# Substitutions in a nanobody against a Thermococcus Ig-like domain

The target is a bacterial Ig-like domain-containing protein from Thermococcus.

Target sequence: MKIIKVPSKDSVGIIPYGSPPEVELEIQVKQRKGELILWVTNPNTTKVEIDNEVELYEYIGYWQKLDPGIVFLRKRIVLIPGETIEQKLPLELPPGRYRVVKHAYVNGARVRVEKEFTVR

Starting nanobody, numbered sequentially along the chain: QVQLVESGGGLVQAGGSLRLSCAASRRISSFYSMAWFRQAPGKEREFVAKIIIEIDFPTYGDSVKGRFTISRDKGKNTVYLQMDSLKPEDTAVYYCAAVRIVRGLRLGDTDDYWGQGTQVTVSS

A model of the two together, with the target as the first chain:
């Protein structure tokens, strides 16, 4: 896990640049007939908030965002340590290379979490 | 209606290994997930490892990743926690837990069934 460090009070006014805050989410994806299933687990020692929304991309020489026609209610989901949610999307992906994106929140900062997967 | 019994705890030197077992009164395939948690004196319960049964996929807590391995015996009612490279900070009572009923979207921390725990003590 990488953390953006705030300078000491003697360095007020300059925040060192570094990697954005990392949060680990364990994302697993499985295509069933007619349903794309996500499992999202919080492996951290502290709670994590995530968006309900799931973004989906396909690789076609570059990453293209898909619009599967799924409407997500705007809400945040709190995951306590070790908690898993299961999201079932009514979607049948053709064979290809894909990426799901979930957004998490760490100390108010929005963090992008990605998982690549393949459908045969 | 489900019983979980942990075994394999004990005293071990730092750097050593232990293997915990969790025997269930039902087949593991009847659960959505099985997990290990631990609690040291004066501390809150900590997530250690989980396996999602449908995909046979493990997830590990940050503090044990790379050192511990959760597994199951497909022909038996047993889940294991292999603990390697043990540290004094791993000293705790270890609990097995199982989720049988999914509530809404969650395979939650409120697992349906818990064992009584097994003590692991890691000396320096």
């Amino acid at each position: 896990m990488k953390i953006i460090k705030v300078p000491s009070k003697d360095s007020v006014g300059i925040i060192p640049y570094g990697s954005p805050p990392e949060v680990e989410l364990e994302i697993q994806v499985k295509q069933r007939k007619g349903e794309l299933i996500l499992w999202v687990t919080n492996p951290n020692t502290t709670k994590v908030e995530i968006d309900n929304e799931v973004e989906l991309y396909e690789y076609i020489g570059y990453w293209q965002k898909l619009d599967p026609g799924i409407v997500f209610l705007r809400k945040r989901i709190v995951l306590i340590p070790g908690e898993t949610i299961e999201q079932k999307l009514p979607l049948e992906l053709p064979p290809g290379r894909y990426r799901v994106v979930k957004h998490a929140y760490v100390n108010g900062a929005r963090v992008r979490v990605e998982k690549e997967f393949t459908v045969r | 209606q489900v019983q979980l019994v942990e075994s394999g705890g004990g005293l071990v030197q730092a750097g050593g290994s232990l293997r915990l077992s969790c025997a269930a009164s039902r087949r593991i395939s009847s659960f959505y997930s099985m997990a290990w948690f631990r609690q040291a004196p004066g501390k809150e319960r900590e997530f250690v490892a989980k396996i999602i049964i449908e995909i046979d996929f493990p997830t590990y807590g940050d503090s044990v990743k790379g050192r511990f391995t959760i597994s199951r015996d497909k022909g038996k009612n047993t889940v294991y926690l292999q603990m390697d490279s043990l540290k004094p900070e791993d000293t705790a009572v270890y609990y097995c837990a199982a989720v049988r009923i999914v509530r809404g979207l969650r395979l939650g921390d409120t697992d349906d069934y818990w064992g009584q725990g097994t003590q692991v003590t890691v000396s320096s």

All structures and binding outcomes here are computed, and none has been tested by experiment.

## Trial 1: T59W/L107N

The nanobody's Thr59, in CDR2, rested against the target's Glu26 and Thr41, while Leu107 in CDR3 only grazed target Glu83 and Ile85. T59W/L107N, compared with the starting design, was predicted to reduce affinity sharply and was dropped. The variant could not be placed reliably on the target. Tryptophan may be too bulky for the threonine's space, though either substitution could have been responsible.

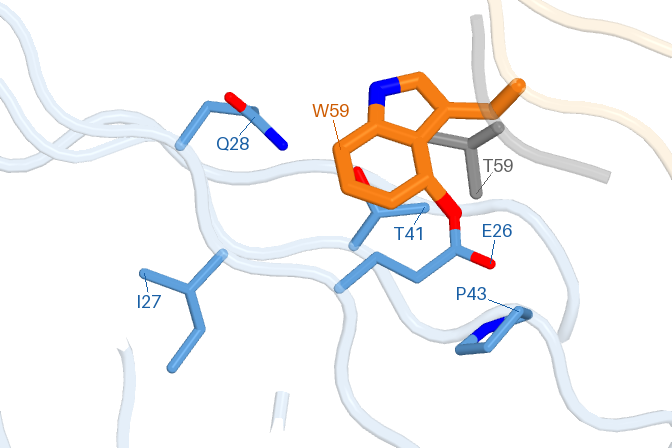
T59W beside target Glu26, Gln28 and Thr41, with the old side chain in gray, the new one in orange and target residues in blue. Each close-up shows one of several predicted models, with close polar atoms joined by dashes; the text counts only contacts that most of the models share.

## Trial 2: Y32M

Tyr32, in CDR1, had no consistent contact with the target. In terms of predicted binding, Y32M was an improvement, and it became the parent, the design on which further substitutions were made. Met32 lay against target Trp39 and Thr84. Elsewhere, nanobody Lys50 settled onto Thr84, and nanobody Asp62 lost a backbone hydrogen bond to target Pro43. A flexible, nonpolar methionine can probably fit against the tryptophan where a rigid ring could not.

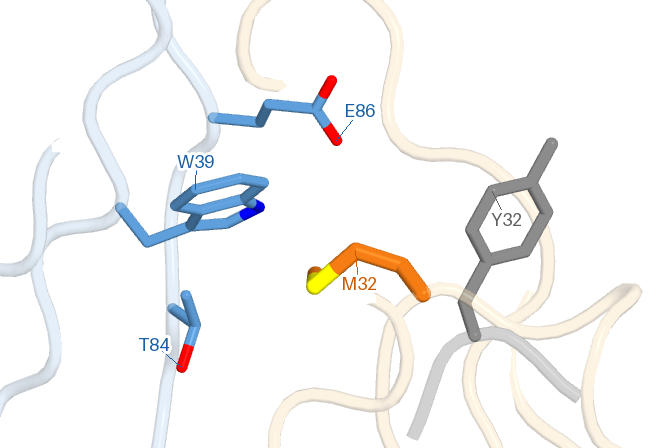
Y32M with target Trp39, Thr84 and Glu86.

## Trial 3: I55Y/F57S

In CDR2, Ile55 touched target Gln28 and Trp39, and Phe57 covered target Glu26 and Gln28. According to the prediction, I55Y/F57S left the nanobody binding far less tightly, so the parent stayed. No trustworthy binding geometry emerged. Tyrosine might have crowded the tryptophan, or serine might have uncovered the surface beneath the phenyl ring.

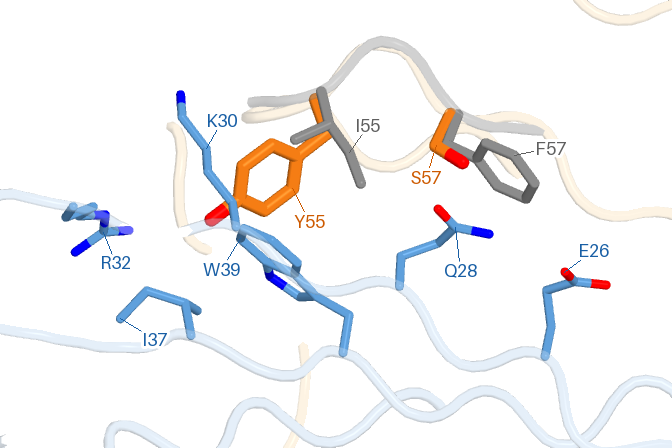
I55Y/F57S laid onto the earlier design's pose, near target Glu26, Gln28 and Trp39.

## Trial 4: F57L/L107S

Phe57 spanned target Glu26 and Gln28, whereas Leu107 had no stable contact in this parent. The pair was predicted to weaken affinity greatly and was discarded. Leu57 kept Gln28 but lost Glu26, and Ser107 merely brushed target Glu86. The lost coverage suggests that leucine is a poor stand-in for a broad, flat ring, although the serine may have contributed.

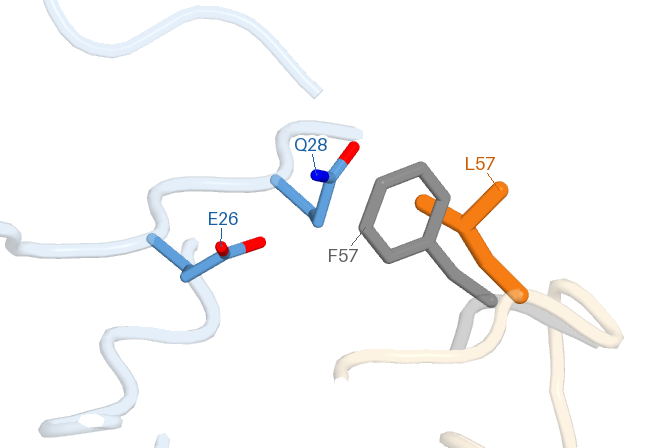
F57L with target Glu26 and Gln28.

## Trial 5: I52L/F57L

Ile52, also in CDR2, leaned on target Trp39, and Phe57 lay over target Glu26 and Gln28. For modelled binding, I52L/F57L was a long step backward from the parent, which was retained. The arrangement of the complex became uncertain. Both substitutions preserved hydrophobicity, so shape was the likely problem, whether the shifted branch point at 52 or the missing ring at 57.

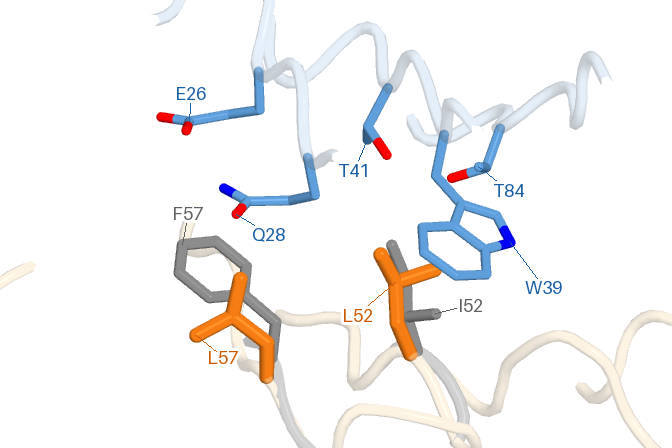
I52L/F57L with target Glu26, Gln28, Trp39, Thr41 and Thr84.

## Trial 6: M32I/F57N

Met32 contacted target Trp39 and Thr84, and Phe57 contacted target Glu26 and Gln28. M32I/F57N was expected to leave the nanobody bound much more loosely and was not kept. It yielded no dependable pose. Isoleucine has less reach than methionine, and asparagine offers little of phenylalanine's flat surface, so either could plausibly have loosened the fit.

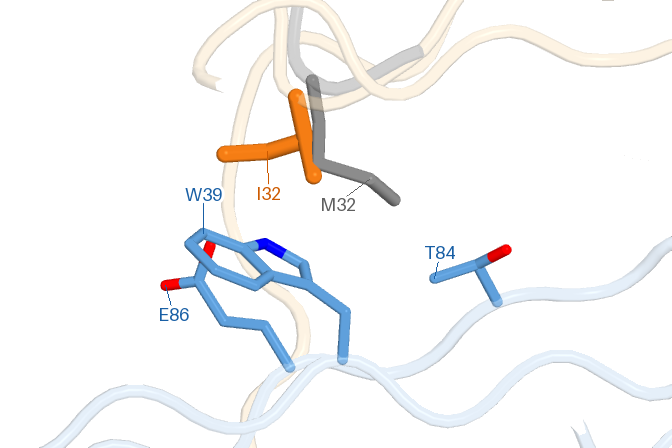
M32I with target Trp39, Thr84 and Glu86.

## Trial 7: I52T/G104R

Ile52 sat against target Trp39, while Gly104 in CDR3 only skimmed target Glu86. Relative to the parent, I52T/G104R was predicted to lower affinity substantially and was set aside. Its position on the target was unresolved. Threonine may have supplied too little nonpolar surface for the tryptophan, or replacing glycine may have restricted the loop's backbone.

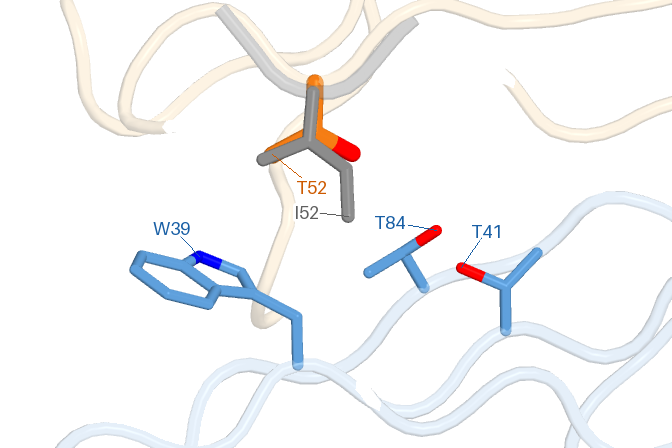
I52T, with the variant laid onto the earlier design's pose, near target Trp39, Thr41 and Thr84.

## Trial 8: L105D/L107K

In CDR3, Leu105 touched target Ile77, and Leu107 had no regular partner. In computed binding, L105D/L107K was a gain and became the new parent. The nanobody shifted on the target, but neither Asp105 nor Lys107 made a lasting contact, so the contacts did not explain the gain. Replacing leucines with charged residues may have changed how the loop preferred to sit.

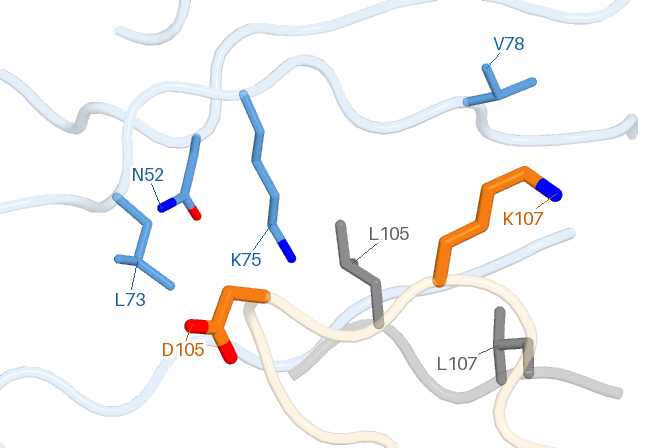
L105D/L107K, with the old nanobody laid onto the new pose, near target Asn52, Leu73, Lys75 and Val78.

## Trial 9: E54A/D105L

Glu54, in CDR2, formed salt bridges with target Lys30 and Arg32 and touched Trp39, although it was also near the target's like-charged Glu86. Asp105 had no persistent contact. The prediction was that E54A/D105L left binding much weaker, and the parent stood. The pose moved, Ala54 retained only Trp39, and Leu105 found no steady partner. Losing the salt bridges was a likely cause, but this variant also undid part of the previous trial's change.

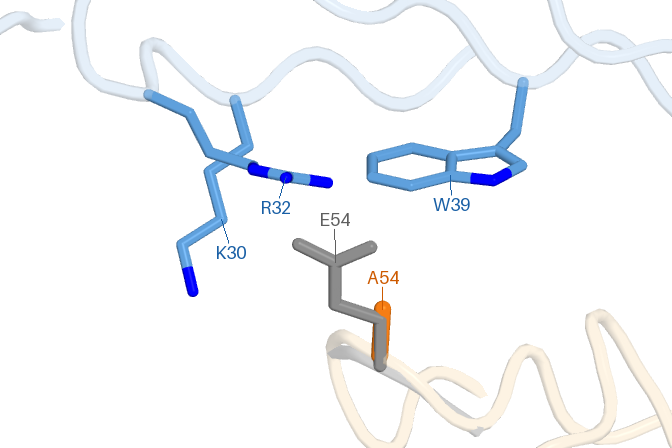
E54A with target Lys30, Arg32 and Trp39.

## Trial 10: K50T/R103G

Lys50, in CDR2, hydrogen-bonded to the backbone of target Gly82 and to Thr84, against which it also rested. Arg103 in CDR3 made only glancing contact with target Glu86. K50T/R103G, compared with the parent, was predicted to enhance affinity and was carried forward.

Thr50 lightly touched target Thr41, Gly82 and Thr84, and Gly103 had no consistent contact. As the pose shifted, nanobody Phe47 gained contact with target Pro81, and nanobody Ile52 with target Gln28 and Thr84. Removing long, charged side chains may have let their neighbors fit more closely, outweighing the lost hydrogen bonds. Neither substitution was tried alone.

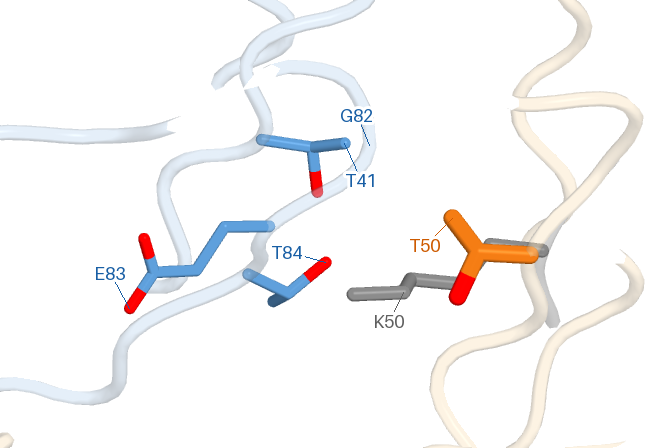
K50T with target Thr41, Gly82, Glu83 and Thr84.

## Trial 11: E54Y

Glu54 lay against target Lys30 and Trp39 and paired its charge with Lys30 and Arg32, with target Glu86 still close by. In terms of predicted binding, E54Y was a step backward and was not adopted. Tyr54 hydrogen-bonded to Arg32 and touched both it and Trp39, but the salt bridges were gone. Nanobody Ile101 gained target Glu86, while Met32 lost Trp39 and Ile52 lost target Gln28. A neutral ring apparently could not fully replace a carboxylate beside these basic residues.

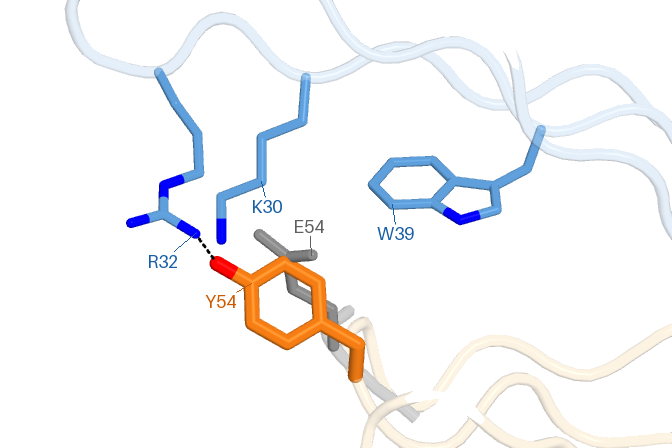
E54Y with target Lys30, Arg32 and Trp39.

## Trial 12: E54D/F57L

Glu54 bridged target Lys30 and Arg32 and touched Trp39, while Phe57 covered target Glu26 and Gln28. As modelled, E54D/F57L left the nanobody holding the target far less tightly, so the parent remained. Asp54 kept the Arg32 salt bridge and the Trp39 contact but lost Lys30, and Leu57 reached only Gln28. Once more, nanobody Ile101 gained Glu86 as Met32 lost Trp39 and Ile52 lost Gln28. Aspartate seemed too short to serve both basic residues, though its cost could not be separated from that of F57L.

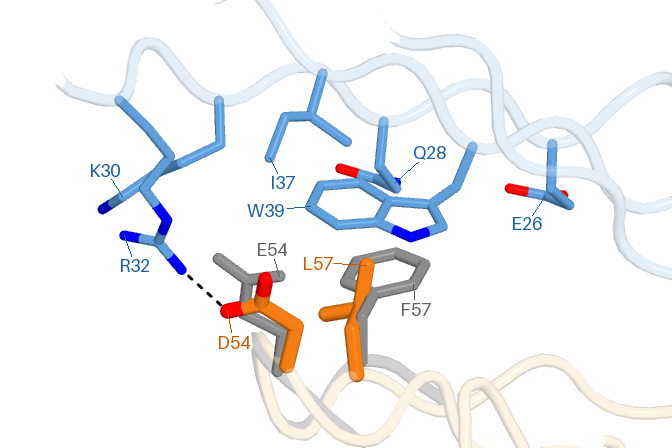
E54D/F57L with target Glu26, Gln28, Lys30, Arg32 and Trp39.

## Trial 13: I52T/T59N

Ile52 now nestled among target Gln28, Trp39 and Thr84, and Thr59 touched target Thr41. I52T/T59N was predicted to cut affinity heavily and was dropped. Thr52 only grazed Trp39 and Thr84, while Asn59 contacted target Glu26 and Thr41.

In the shifted pose, nanobody Ile101 met target Thr84 and Ile85, and nanobody Val102 formed a backbone hydrogen bond with target Glu86. Met32, however, lost Trp39, Thr84 and Glu86. The new CDR3 contacts apparently did not make up for the weakened nonpolar cluster around the tryptophan.

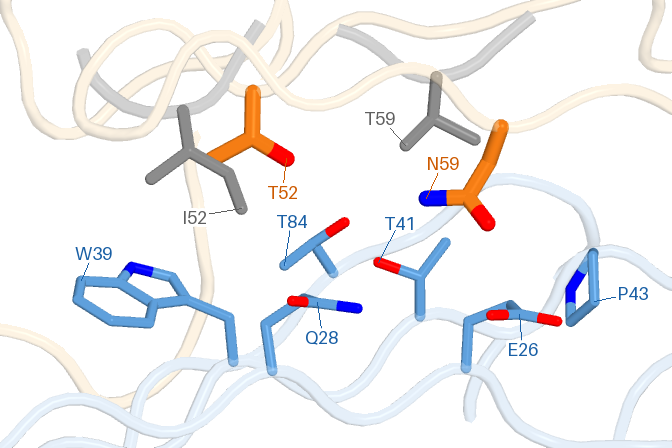
I52T/T59N with target Glu26, Gln28, Trp39, Thr41 and Thr84.

## Trial 14: M32A

Met32 stretched across target Trp39, Thr84, Ile85 and Glu86. For computed binding, M32A was a major setback, and the methionine stayed. Ala32 only brushed Glu86, the pose moved, and nanobody Ile52 lost Thr84. Salt bridges appeared from nanobody Asp105 to target Lys75 and from nanobody Arg106 to target Glu83, without rescuing the design. This single substitution suggested that filling the space beside Trp39 mattered more than those charge pairs.

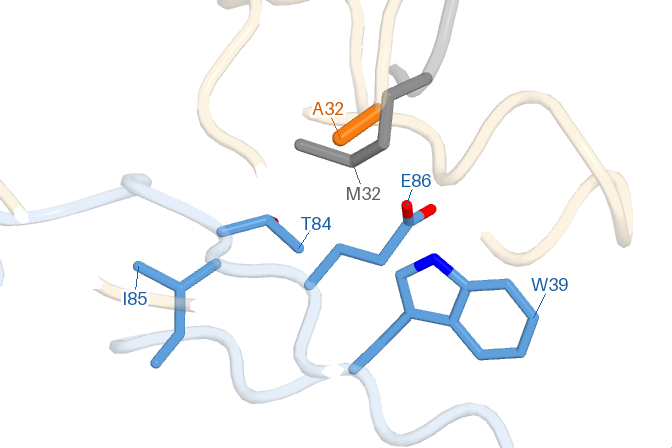
M32A with target Trp39, Thr84, Ile85 and Glu86.

## Trial 15: F57Y

Phe57 rested on target Glu26 and Gln28. By prediction, F57Y left the nanobody binding about as tightly as before, and the parent was kept. Tyr57 still lay against Gln28 and hydrogen-bonded to both residues. Keeping the ring probably preserved the fit, while the new bonds may only have replaced bonds to water.

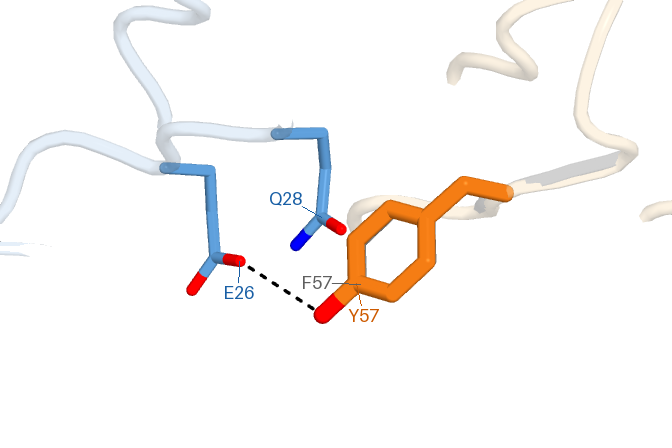
F57Y with target Glu26 and Gln28.

## Trial 16: M32I/S33R

Met32 contacted target Trp39, Thr84, Ile85 and Glu86, and its CDR1 neighbor Ser33 just reached Thr84. Against the parent, M32I/S33R was predicted to reduce affinity greatly and was discarded. Ile32 retained only Glu86, while Arg33 skimmed target Gly82, Glu83 and Thr84 without forming a salt bridge. The shorter, branched isoleucine probably could not reach Trp39, though the large arginine may also have interfered.

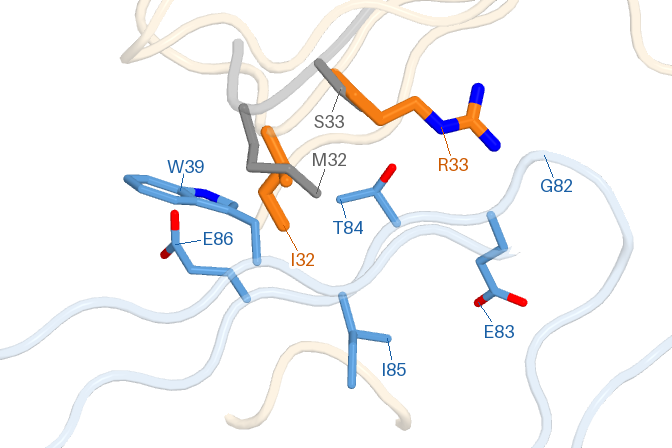
M32I/S33R with target Trp39, Gly82, Glu83, Thr84, Ile85 and Glu86.

## What the predictions favor for this target

The best design came from trial 10 and carried Y32M/K50T/R103G/L105D/L107K. Its modelled interface was confident, and it was predicted to bind far better than the starting nanobody.

Final sequence: QVQLVESGGGLVQAGGSLRLSCAASRRISSFMSMAWFRQAPGKEREFVATIIIEIDFPTYGDSVKGRFTISRDKGKNTVYLQMDSLKPEDTAVYYCAAVRIVGGDRKGDTDDYWGQGTQVTVSS

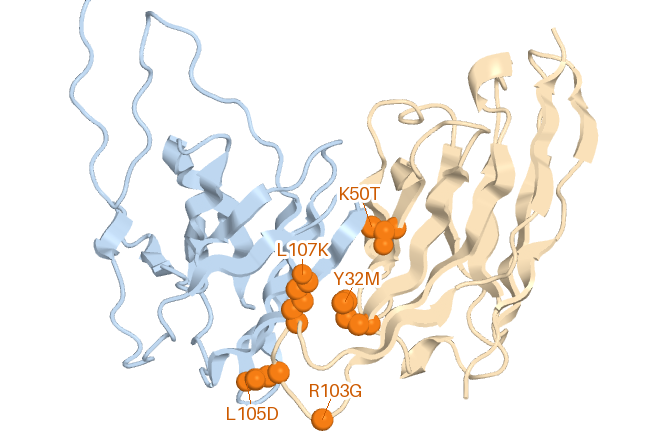
The whole final complex, with the target in pale blue, the nanobody in pale orange and side chains that differ from the start as orange spheres.

The predictions favored nonpolar side chains gathered around target Trp39: the nanobody's Met32, Ile52 and Ile55. Position 32 had the clearest evidence, since the long, flexible methionine outperformed both tyrosine and alanine in single substitutions. Replacements at 52 and 55 fared badly, but always alongside another change.

At nanobody position 54, glutamate was favored, probably because it had the charge and length to reach target Lys30 and Arg32 together. Position 57 appeared to need an aromatic ring over target Glu26 and Gln28. Phenylalanine and tyrosine were comparable, and every paired substitution that removed the ring did much worse. Small threonines suited positions 50 and 59, near target Thr41.

Around this center, the nanobody's framework Phe47 covered target Pro43, Pro81 and Gly82, and its Lys65 formed a salt bridge with target Glu24, though neither was varied. In the final model, nanobody Lys107 also lay against target Glu83 and Ile85 and formed a salt bridge with Glu83.

The changes to avoid, on these predictions, were shortening Met32, removing the charge at 54, losing the ring at 57, and trading the close fit around target Trp39 for extra polar contacts elsewhere.